The binder covers a mixed surface on a Nudix hydrolase domain-containing protein from the Terrabacteria group, where a helical stretch lies beside several strands and their adjoining loops. Every structure and outcome described here is computed, so changes in binding are predictions rather than measurements.

Target sequence: MKLLQEIKNYQPCNQQEACDRARMLDYMAHHPDYLSRENQTAHFSASIWTINKARTKTLMVYHNIYDSWSWIGGHADGIEDLRAVALRELQEETGVRHAVLVRPDIFSLEILTVDGHIKNGNYVSSHLHMNVTYLAEADENEALLVNENENQAVQWWSFEDALKVPKEPWFVTWIYKKLIEKVLVDKVQAQK

Starting design, a 63-residue minibinder: SKEKEKERVRLINEIQKSYVLIVFLYDLVDNSDDDGDDDEINRKEIKEEISFMIKNIKKLKAL

Predicted starting complex, target first:
């Protein structure tokens, strides 16, 4: 299914998602470069909320640049299949090879502001990520590998601790709490 | 001091993020064929972000 149609079909769970979905659709209609970092204002990214089989923990990375625990994701870089992007980023950042998407649909969407930073010696200005998040399940006992080019550590955190360890309160309040609540609702339905 | 320098960097970053969001939202408003609920929401958020930016500029000036 094409990305545009996936976003059109997505049912927002709150006002943040309703506003951001509408903004993504409007932006895509007028900016054909929405998958490329050549659009220095805004471009798509994909994230993957990765949970253990018991649905009590999530996998996070400690980013070198952001100096914080965060979820896993990366740039689309011209790839429309954002599920494939999300799974690739999971493997590249954590070494997890056997993750399974809980379902093929977008689990969450959000427009994120990104700080200006230095990457590979070059300044990258502040910009926006039009982000879609997928939900994946992985074995918490699978070996983890740190991609030291980007991260200092990879670790499973309980949902409680995942709300405490990040240094970016906005992500905790508006993103991670949403993701955890949605997983817990999904867990009740799936475990019956 | 090192604390003042860290606060200056934080404020400058917040101002830059506000700018990017304002530009993005104006693009959506300017490309809209009609004043609808989406435009009203975007215009409201632009106003709030401008106010936030002004507040941070004042804090930066006071350091």
């Amino acid at each position: 299914m094409k990305l545009l149609q996936e976003i059109k079909n997505y049912q927002p769970c709150n006002q943040q998602e309703a506003c951001d979905r509408a903004r993504m659709l409007d932006y895509m209609a007028h900016h054909p470069d929405y998958l490329s970092r050549e659009n220095q204002t805004a471009h798509f990214s994909a994230s993957i909320w990765t949970i253990n089989k018991a649905r009590t923990k999530t996998l996070m990375v400690y980013h070198n640049i952001y100096d914080s625990w965060s979820w896993i994701g990366g740039h689309a870089d011209g790839i429309e299949d954002l599920r494939a992007v999300a799974l690739r980023e999971l493997q590249e950042e954590t070494g997890v090879r056997h993750a399974v998407l809980v379902r093929p649909d977008i689990f969450s969407l959000e427009i994120l502001t990104v700080d200006g930073h230095i990457k590979n010696g070059n300044y990258v200005s502040s910009h926006l990520h039009m982000n879609v998040t997928y939900l994946a399940e992985a074995d918490e006992n699978e070996a983890l590998l740190v991609n030291e080019n980007e991260n200092q550590a990879v670790q499973w955190w309980s949902f409680e601790d995942a709300l405490k360890v990040p240094k970016e309160p906005w992500f905790v309040t508006w993103i991670y709490k949403k993701l955890i609540e949605k997983v817990l609702v999904d867990k009740v339905q799936a475990q019956k | 001091s090192k604390e003042k320098e860290k606060e200056r960097v934080r404020l400058i970053n917040e101002i830059q993020k506000s700018y990017v969001l304002i530009v993005f939202l104006y693009d959506l408003v300017d490309n809209s064929d009609d004043d609808g609920d989406d435009d009203e929401i975007n215009r409201k958020e632009i106003k709030e972000e401008i106010s936030f930016m002004i507040k941070n500029i004042k804090k930066l000036k006071a350091l």

The binder's first helix runs from the target's strands, around Ile111 and Leu128, across to target Arg23, Tyr27 and His31. Its second helix meets target Cys19 and Arg23. Each variant is made from the best design so far and compared with it, and substitutions always refer to the binder.

## Variant 1: Asn42Tyr

With Asn42Tyr in place, predicted binding falls sharply. In the starting design, Asn42 on the binder's second helix hydrogen-bonds to target Arg23. The tyrosine variant cannot be placed on the target with confidence, so its contacts are unknown. A site that suits a short amide may have too little room for an aromatic ring. Asn42 stays.

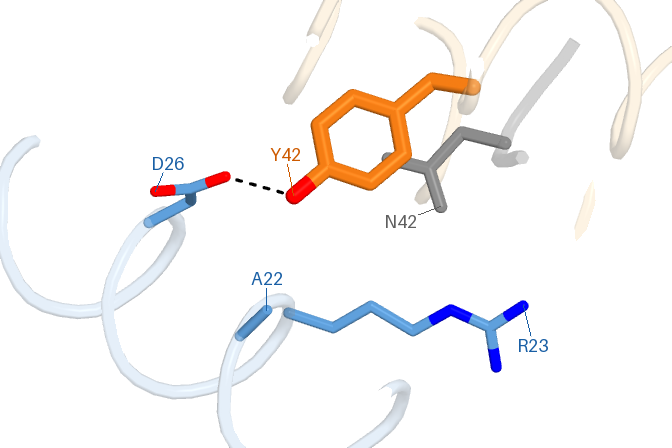
Asn42Tyr beside target Ala22, Arg23 and Asp26, with the old side chain gray, the new one orange and the target's residues blue. Each close-up shows one of several predicted models, with close polar atoms joined by dashes; only those that persist from model to model count as bonds in the text.

## Variant 2: Leu21Ala/Glu45Ile

Leu21Ala/Glu45Ile is predicted to weaken binding. Leu21, on the binder's first helix, only grazes target Leu128, and alanine makes no lasting contact at all. On the second helix, Glu45 forms a salt bridge with target Arg23, whereas isoleucine carries no charge and just brushes the arginine. Losing the charge pair is a plausible cause, but the smaller side chain at 21 could also contribute. Neither substitution is kept.

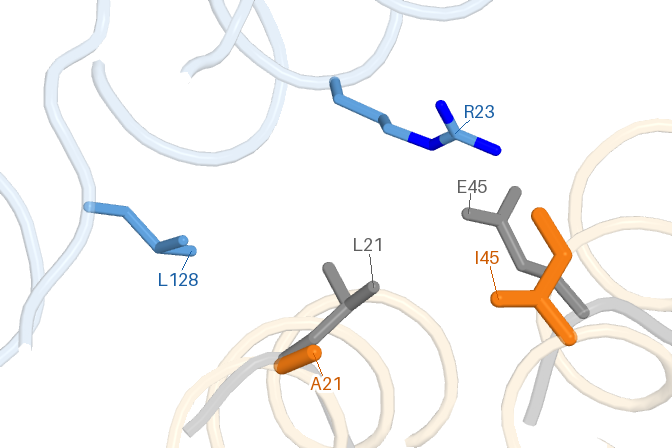
Leu21Ala/Glu45Ile with target Arg23 and Leu128.

## Variant 3: Phe24Lys

Phe24Lys greatly compromises predicted affinity for the target. The binder's Phe24 projects from the first helix and nestles among target Arg23, Tyr27, Ala42, Ile111 and Leu128. With lysine there, no reliable bound arrangement emerges. The likely problem is that a flexible, positively charged chain replaces a flat ring in largely nonpolar surroundings, close to an arginine that is itself positive. The phenylalanine is retained.

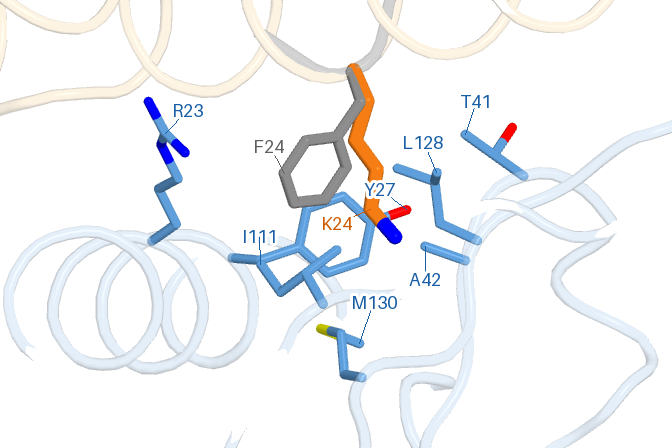
Phe24Lys laid onto the earlier design's pose, among target Arg23, Tyr27, Ala42, Ile111 and Leu128.

## Variant 4: Asp38Asn

Following Asp38Asn, predicted binding is essentially unaltered. Asp38, on the binder's second helix, makes only glancing contact with target Ala22. Asparagine has nearly the same shape without the charge, and it lightly touches target Ala22 and Asp26. Neither side chain engages the surface firmly, and removing the charge alone appears to achieve little. The starting design remains the best so far.

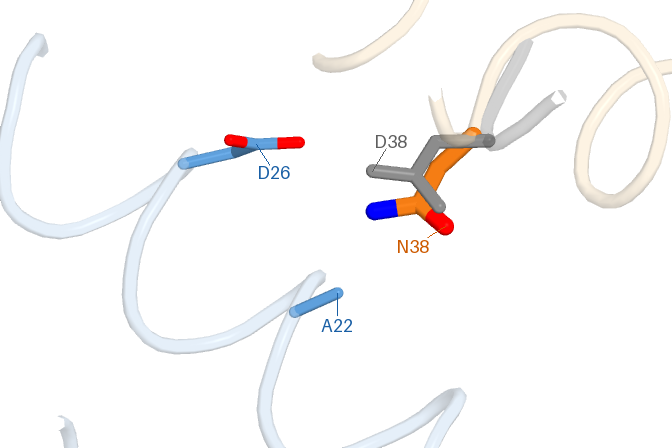
Asp38Asn near target Ala22 and Asp26.

## Variant 5: Asp27Asn

The model estimates that Asp27Asn diminishes binding. Asp27, on the binder's first helix, rests against target His31 and hydrogen-bonds to it, while asparagine holds no consistent contact with the target. A carboxylate is a stronger hydrogen-bond acceptor than an amide, which may explain why the histidine pairs with one and not the other. The exchange that is harmless at 38 is costly here, where the acid has a specific partner, and Asp27 stays.

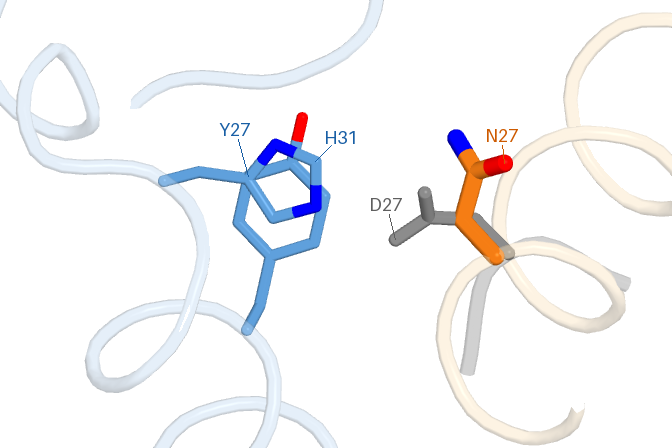
Asp27Asn next to target Tyr27 and His31.

## Variant 6: Leu21Met/Phe24His

For Leu21Met/Phe24His, the prediction is that binding worsens greatly. The variant has no dependable position on the target, so neither new side chain can be assigned contacts. Methionine is a conservative replacement for a leucine that scarcely reaches target Leu128. Histidine keeps a ring at 24, but a smaller, more polar one, which probably suits target Ile111 and Leu128 poorly. That makes histidine the likelier culprit, although the pair does not separate the effects. Both are discarded.

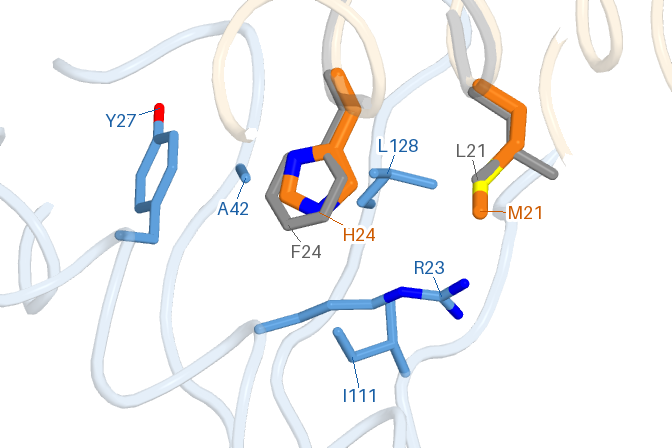
Leu21Met/Phe24His laid onto the earlier design's pose, with target Arg23, Tyr27, Ala42, Ile111 and Leu128.

## Variant 7: Asn42Trp

With Asn42Trp in place, computed binding drops steeply. Tryptophan removes the amide that accepts a hydrogen bond from target Arg23, and the modelled complex becomes too uncertain to interpret. Aromatic rings can stack against arginine, but neither tyrosine nor tryptophan shows any such benefit here. Bulk, the missing hydrogen bond or both could be responsible. Asn42 is again retained.

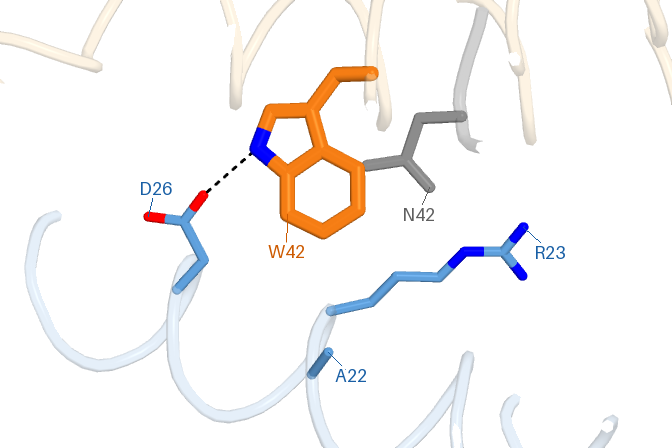
Asn42Trp beside target Ala22, Arg23 and Asp26.

## Variant 8: Val20Asn/Glu45Tyr

Val20Asn/Glu45Tyr severely compromises predicted affinity. Val20, on the binder's first helix, lies against target Ser126, His127 and Leu128, and asparagine puts a polar group into that close fit. Tyrosine at 45 removes the negative charge that pairs with target Arg23. The variant settles into no trustworthy binding mode, and since both helices are altered, the loss cannot be assigned to either one. Neither change goes forward.

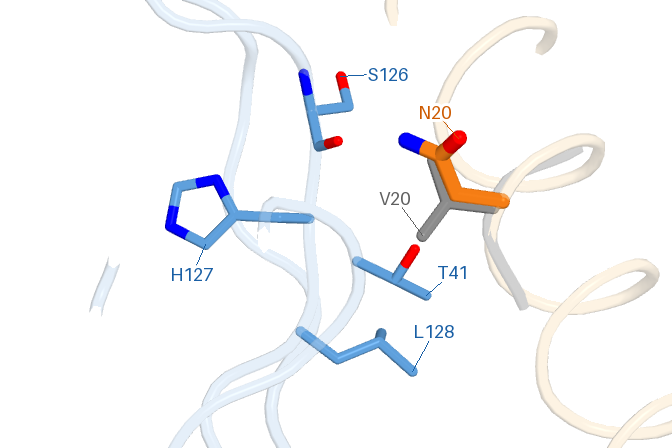
Val20Asn laid onto the earlier design's pose, with target Thr41, Ser126, His127 and Leu128.

## Variant 9: Phe24Leu/Glu45Met

Following Phe24Leu/Glu45Met, predicted binding is greatly reduced. Leucine keeps position 24 hydrophobic but lacks the broad ring that spans from target Tyr27 to Ile111. Methionine has roughly the reach of glutamate but cannot form a salt bridge with target Arg23. Where this variant would sit is unresolved. Hydrophobic character alone evidently does not make up for the two changes together, and both are dropped.

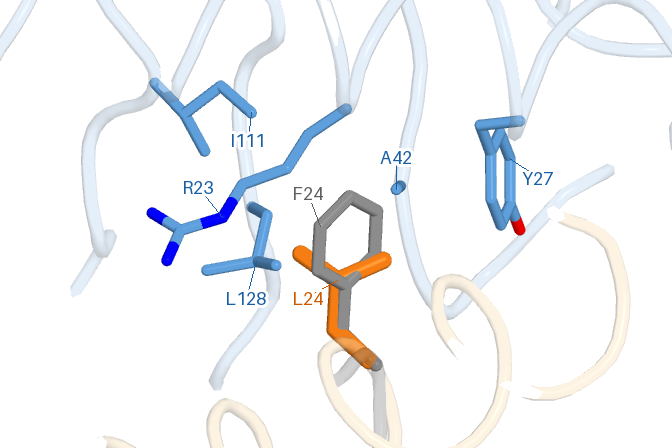
Phe24Leu laid onto the earlier design's pose, among target Arg23, Tyr27, Ala42, Ile111 and Leu128.

## Variant 10: Asp38Leu

The model estimates that Asp38Leu boosts binding. Where aspartate only skims target Ala22, leucine packs against both Ala22 and Arg23. The alanine's methyl group and the hydrocarbon part of the arginine offer a small nonpolar surface. Since asparagine makes no real difference here, the gain probably comes from covering that surface more than from removing the charge. This variant becomes the best design so far.

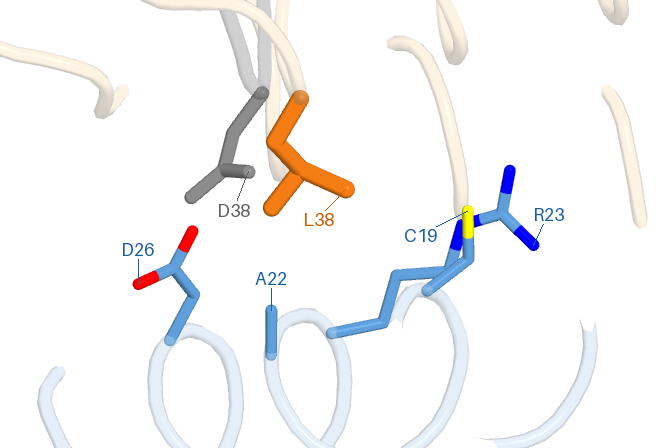
Asp38Leu with target Cys19, Ala22, Arg23 and Asp26.

## Variant 11: Leu21Trp

With Leu21Trp, binding is predicted to improve. Leucine at 21 sits at the limit of contact with target Leu128, while the larger indole ring lies against target Arg23, Ile111 and Leu128. These residues also surround the binder's Phe24, so tryptophan seems to extend an existing hydrophobic cluster into unused space. Unlike position 42, this site accommodates a large aromatic group. Trp21 is carried forward with Leu38.

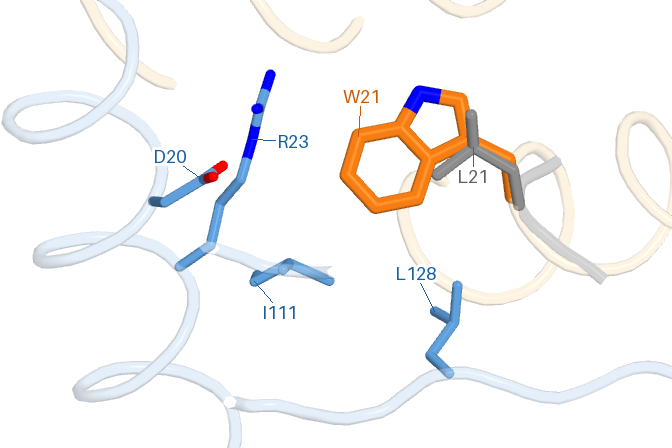
Leu21Trp with target Asp20, Arg23, Ile111 and Leu128.

## Variant 12: Val20Ile/Leu28Asp

With Val20Ile/Leu28Asp in place, predicted binding falls. Isoleucine at 20 keeps valine's contact with target Leu128 but loses those with Ser126 and His127, despite being larger. Further along the first helix, Leu28 lies across target Arg23, Asp26 and Tyr27. Aspartate there loses the tyrosine and brings its negative charge close to target Asp26, where repulsion is likely. The binder's Asp27 also stops packing against target His31. Either substitution could account for the decline, and neither is adopted.

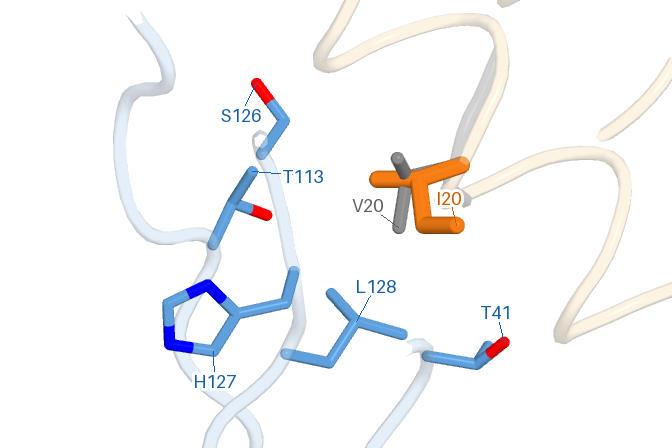
Val20Ile with target Thr41, Thr113, Ser126, His127 and Leu128.

## Variant 13: Ser1Gly

Ser1Gly is expected to leave affinity about where it is. The position is in the loop at the binder's N-terminus, and neither serine nor glycine makes sustained contact with the target. Removing a small side chain there has little to disturb. The best design so far keeps Ser1.

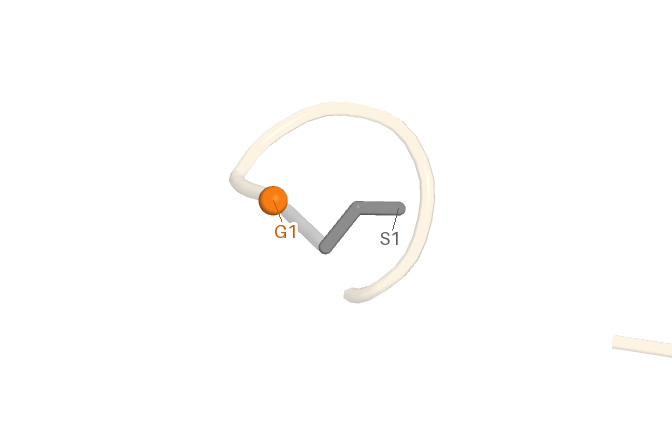
Ser1Gly, with no target residue close enough to be drawn.

## Variant 14: Ile41Lys/Glu45Asp

Following Ile41Lys/Glu45Asp, predicted binding is enhanced. Lysine at 41, on the second helix, keeps isoleucine's contact with target Cys19, presumably through its hydrocarbon stem, although its positive charge comes near target Arg23. Aspartate at 45 preserves the salt bridge to that arginine with a shorter side chain.

These local contacts do not obviously explain a gain, but the first helix also changes its fit. The binder's Val20 now reaches target Thr41, and Trp21 gives up its contact with target Arg23 while gaining a hydrogen bond to target Thr113. A small shift of the whole binder may be responsible. Neither substitution can be credited alone, and both join the best design so far.

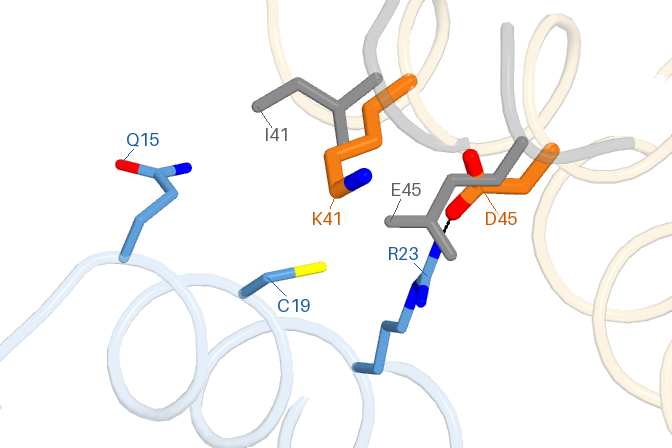
Ile41Lys/Glu45Asp near target Gln15, Cys19 and Arg23.

## Variant 15: Tyr26Lys/Asp39Ala

The model estimates that Tyr26Lys/Asp39Ala strengthens binding. Neither position 26 on the first helix nor position 39 on the second holds a contact with the target, before or after, so the interface contacts offer no explanation. Alanine favors helices more than aspartate does, and both changes make the binder's net charge more positive. An indirect effect on its fold or electrostatics is therefore possible, though unproven. The pair is carried forward.

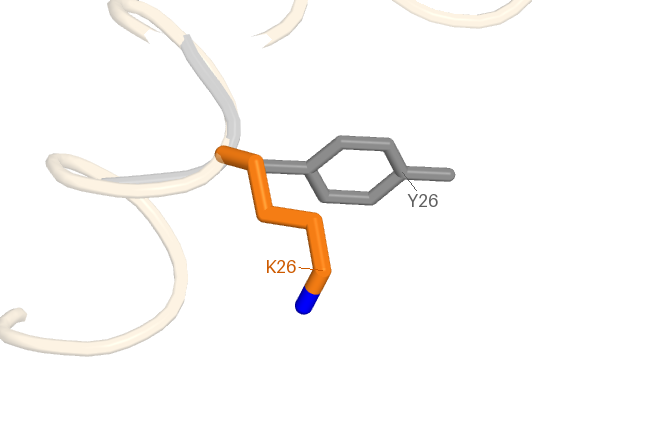
Tyr26Lys, with no target residue near enough to be shown.

## Variant 16: Leu38Ile

With Leu38Ile, predicted binding holds about level. In the best design so far, the binder's Leu38 rests on target Ala22 and no longer packs against Arg23. Isoleucine keeps the alanine contact and adds target Cys19, without a clear benefit. Together with the aspartate and asparagine results, this suggests that the site favors a medium-sized nonpolar side chain and is tolerant of its branching. Leu38 stays.

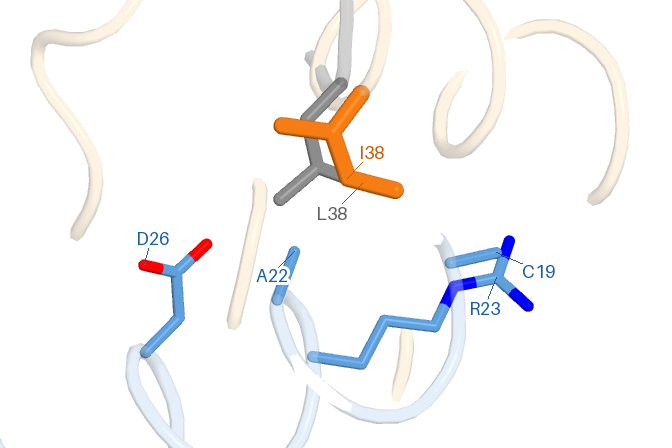
Leu38Ile with target Cys19, Ala22, Arg23 and Asp26.

## Variant 17: Phe24Ile

With Phe24Ile in place, computed binding declines. Isoleucine still touches target Tyr27 and Leu128 and picks up Thr41, but it loses the ring's contacts with target Arg23, Ala42 and Ile111. Because this is a single substitution that stays hydrophobic, it points to size and shape as part of what phenylalanine supplies. A short, branched side chain appears to fill only part of the site, so Phe24 is kept.

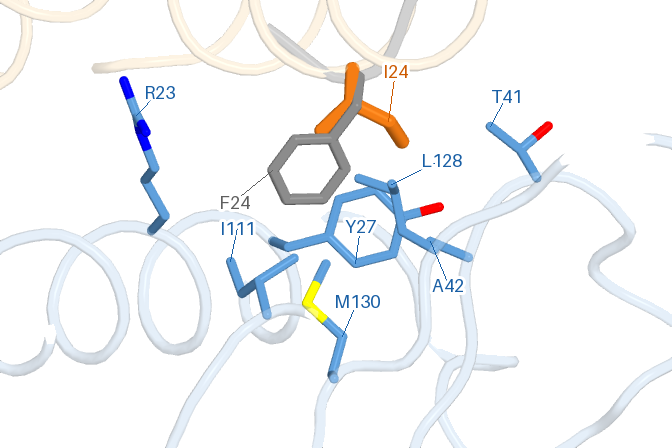
Phe24Ile among target Arg23, Tyr27, Thr41, Ala42, Ile111 and Leu128.

## Variant 18: Phe24Lys

Phe24Lys, now made in the updated design, heavily compromises predicted affinity. As in the starting design, replacing the ring that lies among target Arg23, Tyr27, Ala42, Ile111 and Leu128 leaves no credible bound structure. The substitutions adopted since then, including the neighboring Trp21, do not compensate for what is probably a charge in a nonpolar site. The variant is set aside.

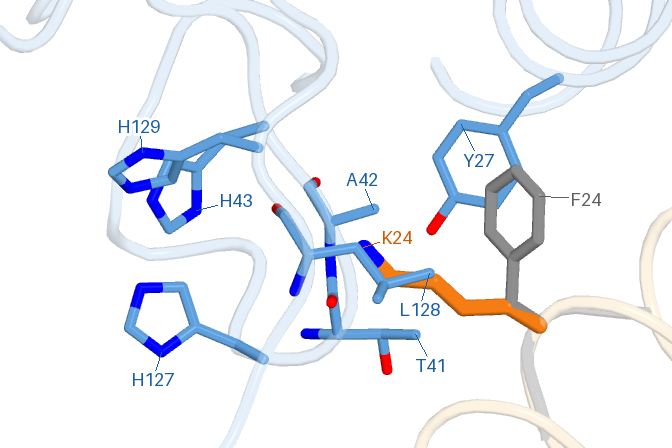
Phe24Lys laid onto the earlier design's pose, with target Tyr27, Thr41, Ala42, His127 and Leu128.

## The best design and what the target favors

The best design overall is variant 15, which carries Leu21Trp/Tyr26Lys/Asp38Leu/Asp39Ala/Ile41Lys/Glu45Asp. It is predicted to bind far better than the starting design, and its interface is modelled with confidence.

Final design: SKEKEKERVRLINEIQKSYVWIVFLKDLVDNSDDDGDLAEKNRKDIKEEISFMIKNIKKLKAL

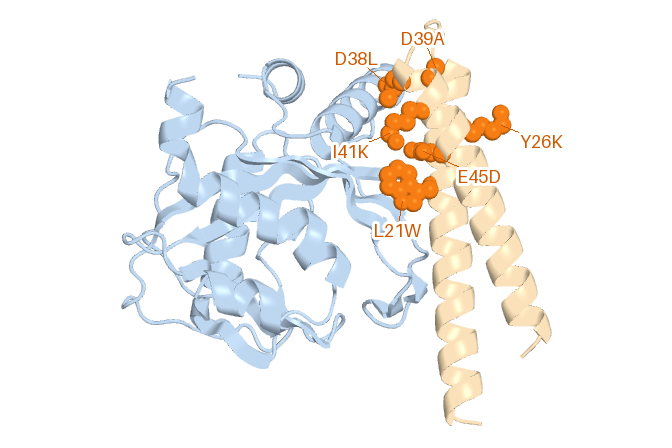
The whole final complex, with the target pale blue, the binder pale orange and the side chains that differ from the start shown as orange spheres.

The predictions favor a hydrophobic center on the binder's first helix, with phenylalanine at 24 between target Tyr27, Ile111 and Leu128, and tryptophan beside it at 21. Valine at 20 and leucine at 28 flank this center, though they are changed only in pairs. On the second helix, leucine or isoleucine at 38 covers target Ala22.

Around this packing, the predictions favor matched polar groups: aspartate at 27 for target His31, and asparagine at 42 and an acid at 45 for target Arg23. Every variant lacking that acid fares worse, although each carries a second substitution. In the final model, the binder's Gln16 also hydrogen-bonds to target Tyr123, Lys17 forms a salt bridge with target Asp115, and Leu25 and Asn31 touch target Arg23 and His30 respectively. No variant probes those positions. The binder's Lys41, Asp45, Lys26 and Ala39 are supported only as the pairs in which they arrive.

The predictions argue against a charged or smaller side chain at 24, a large aromatic at 42 and a neutral amide at 27. With less certainty, they also disfavor a polar residue at 20, an uncharged one at 45 and an acid at 28, next to the target's own Asp26.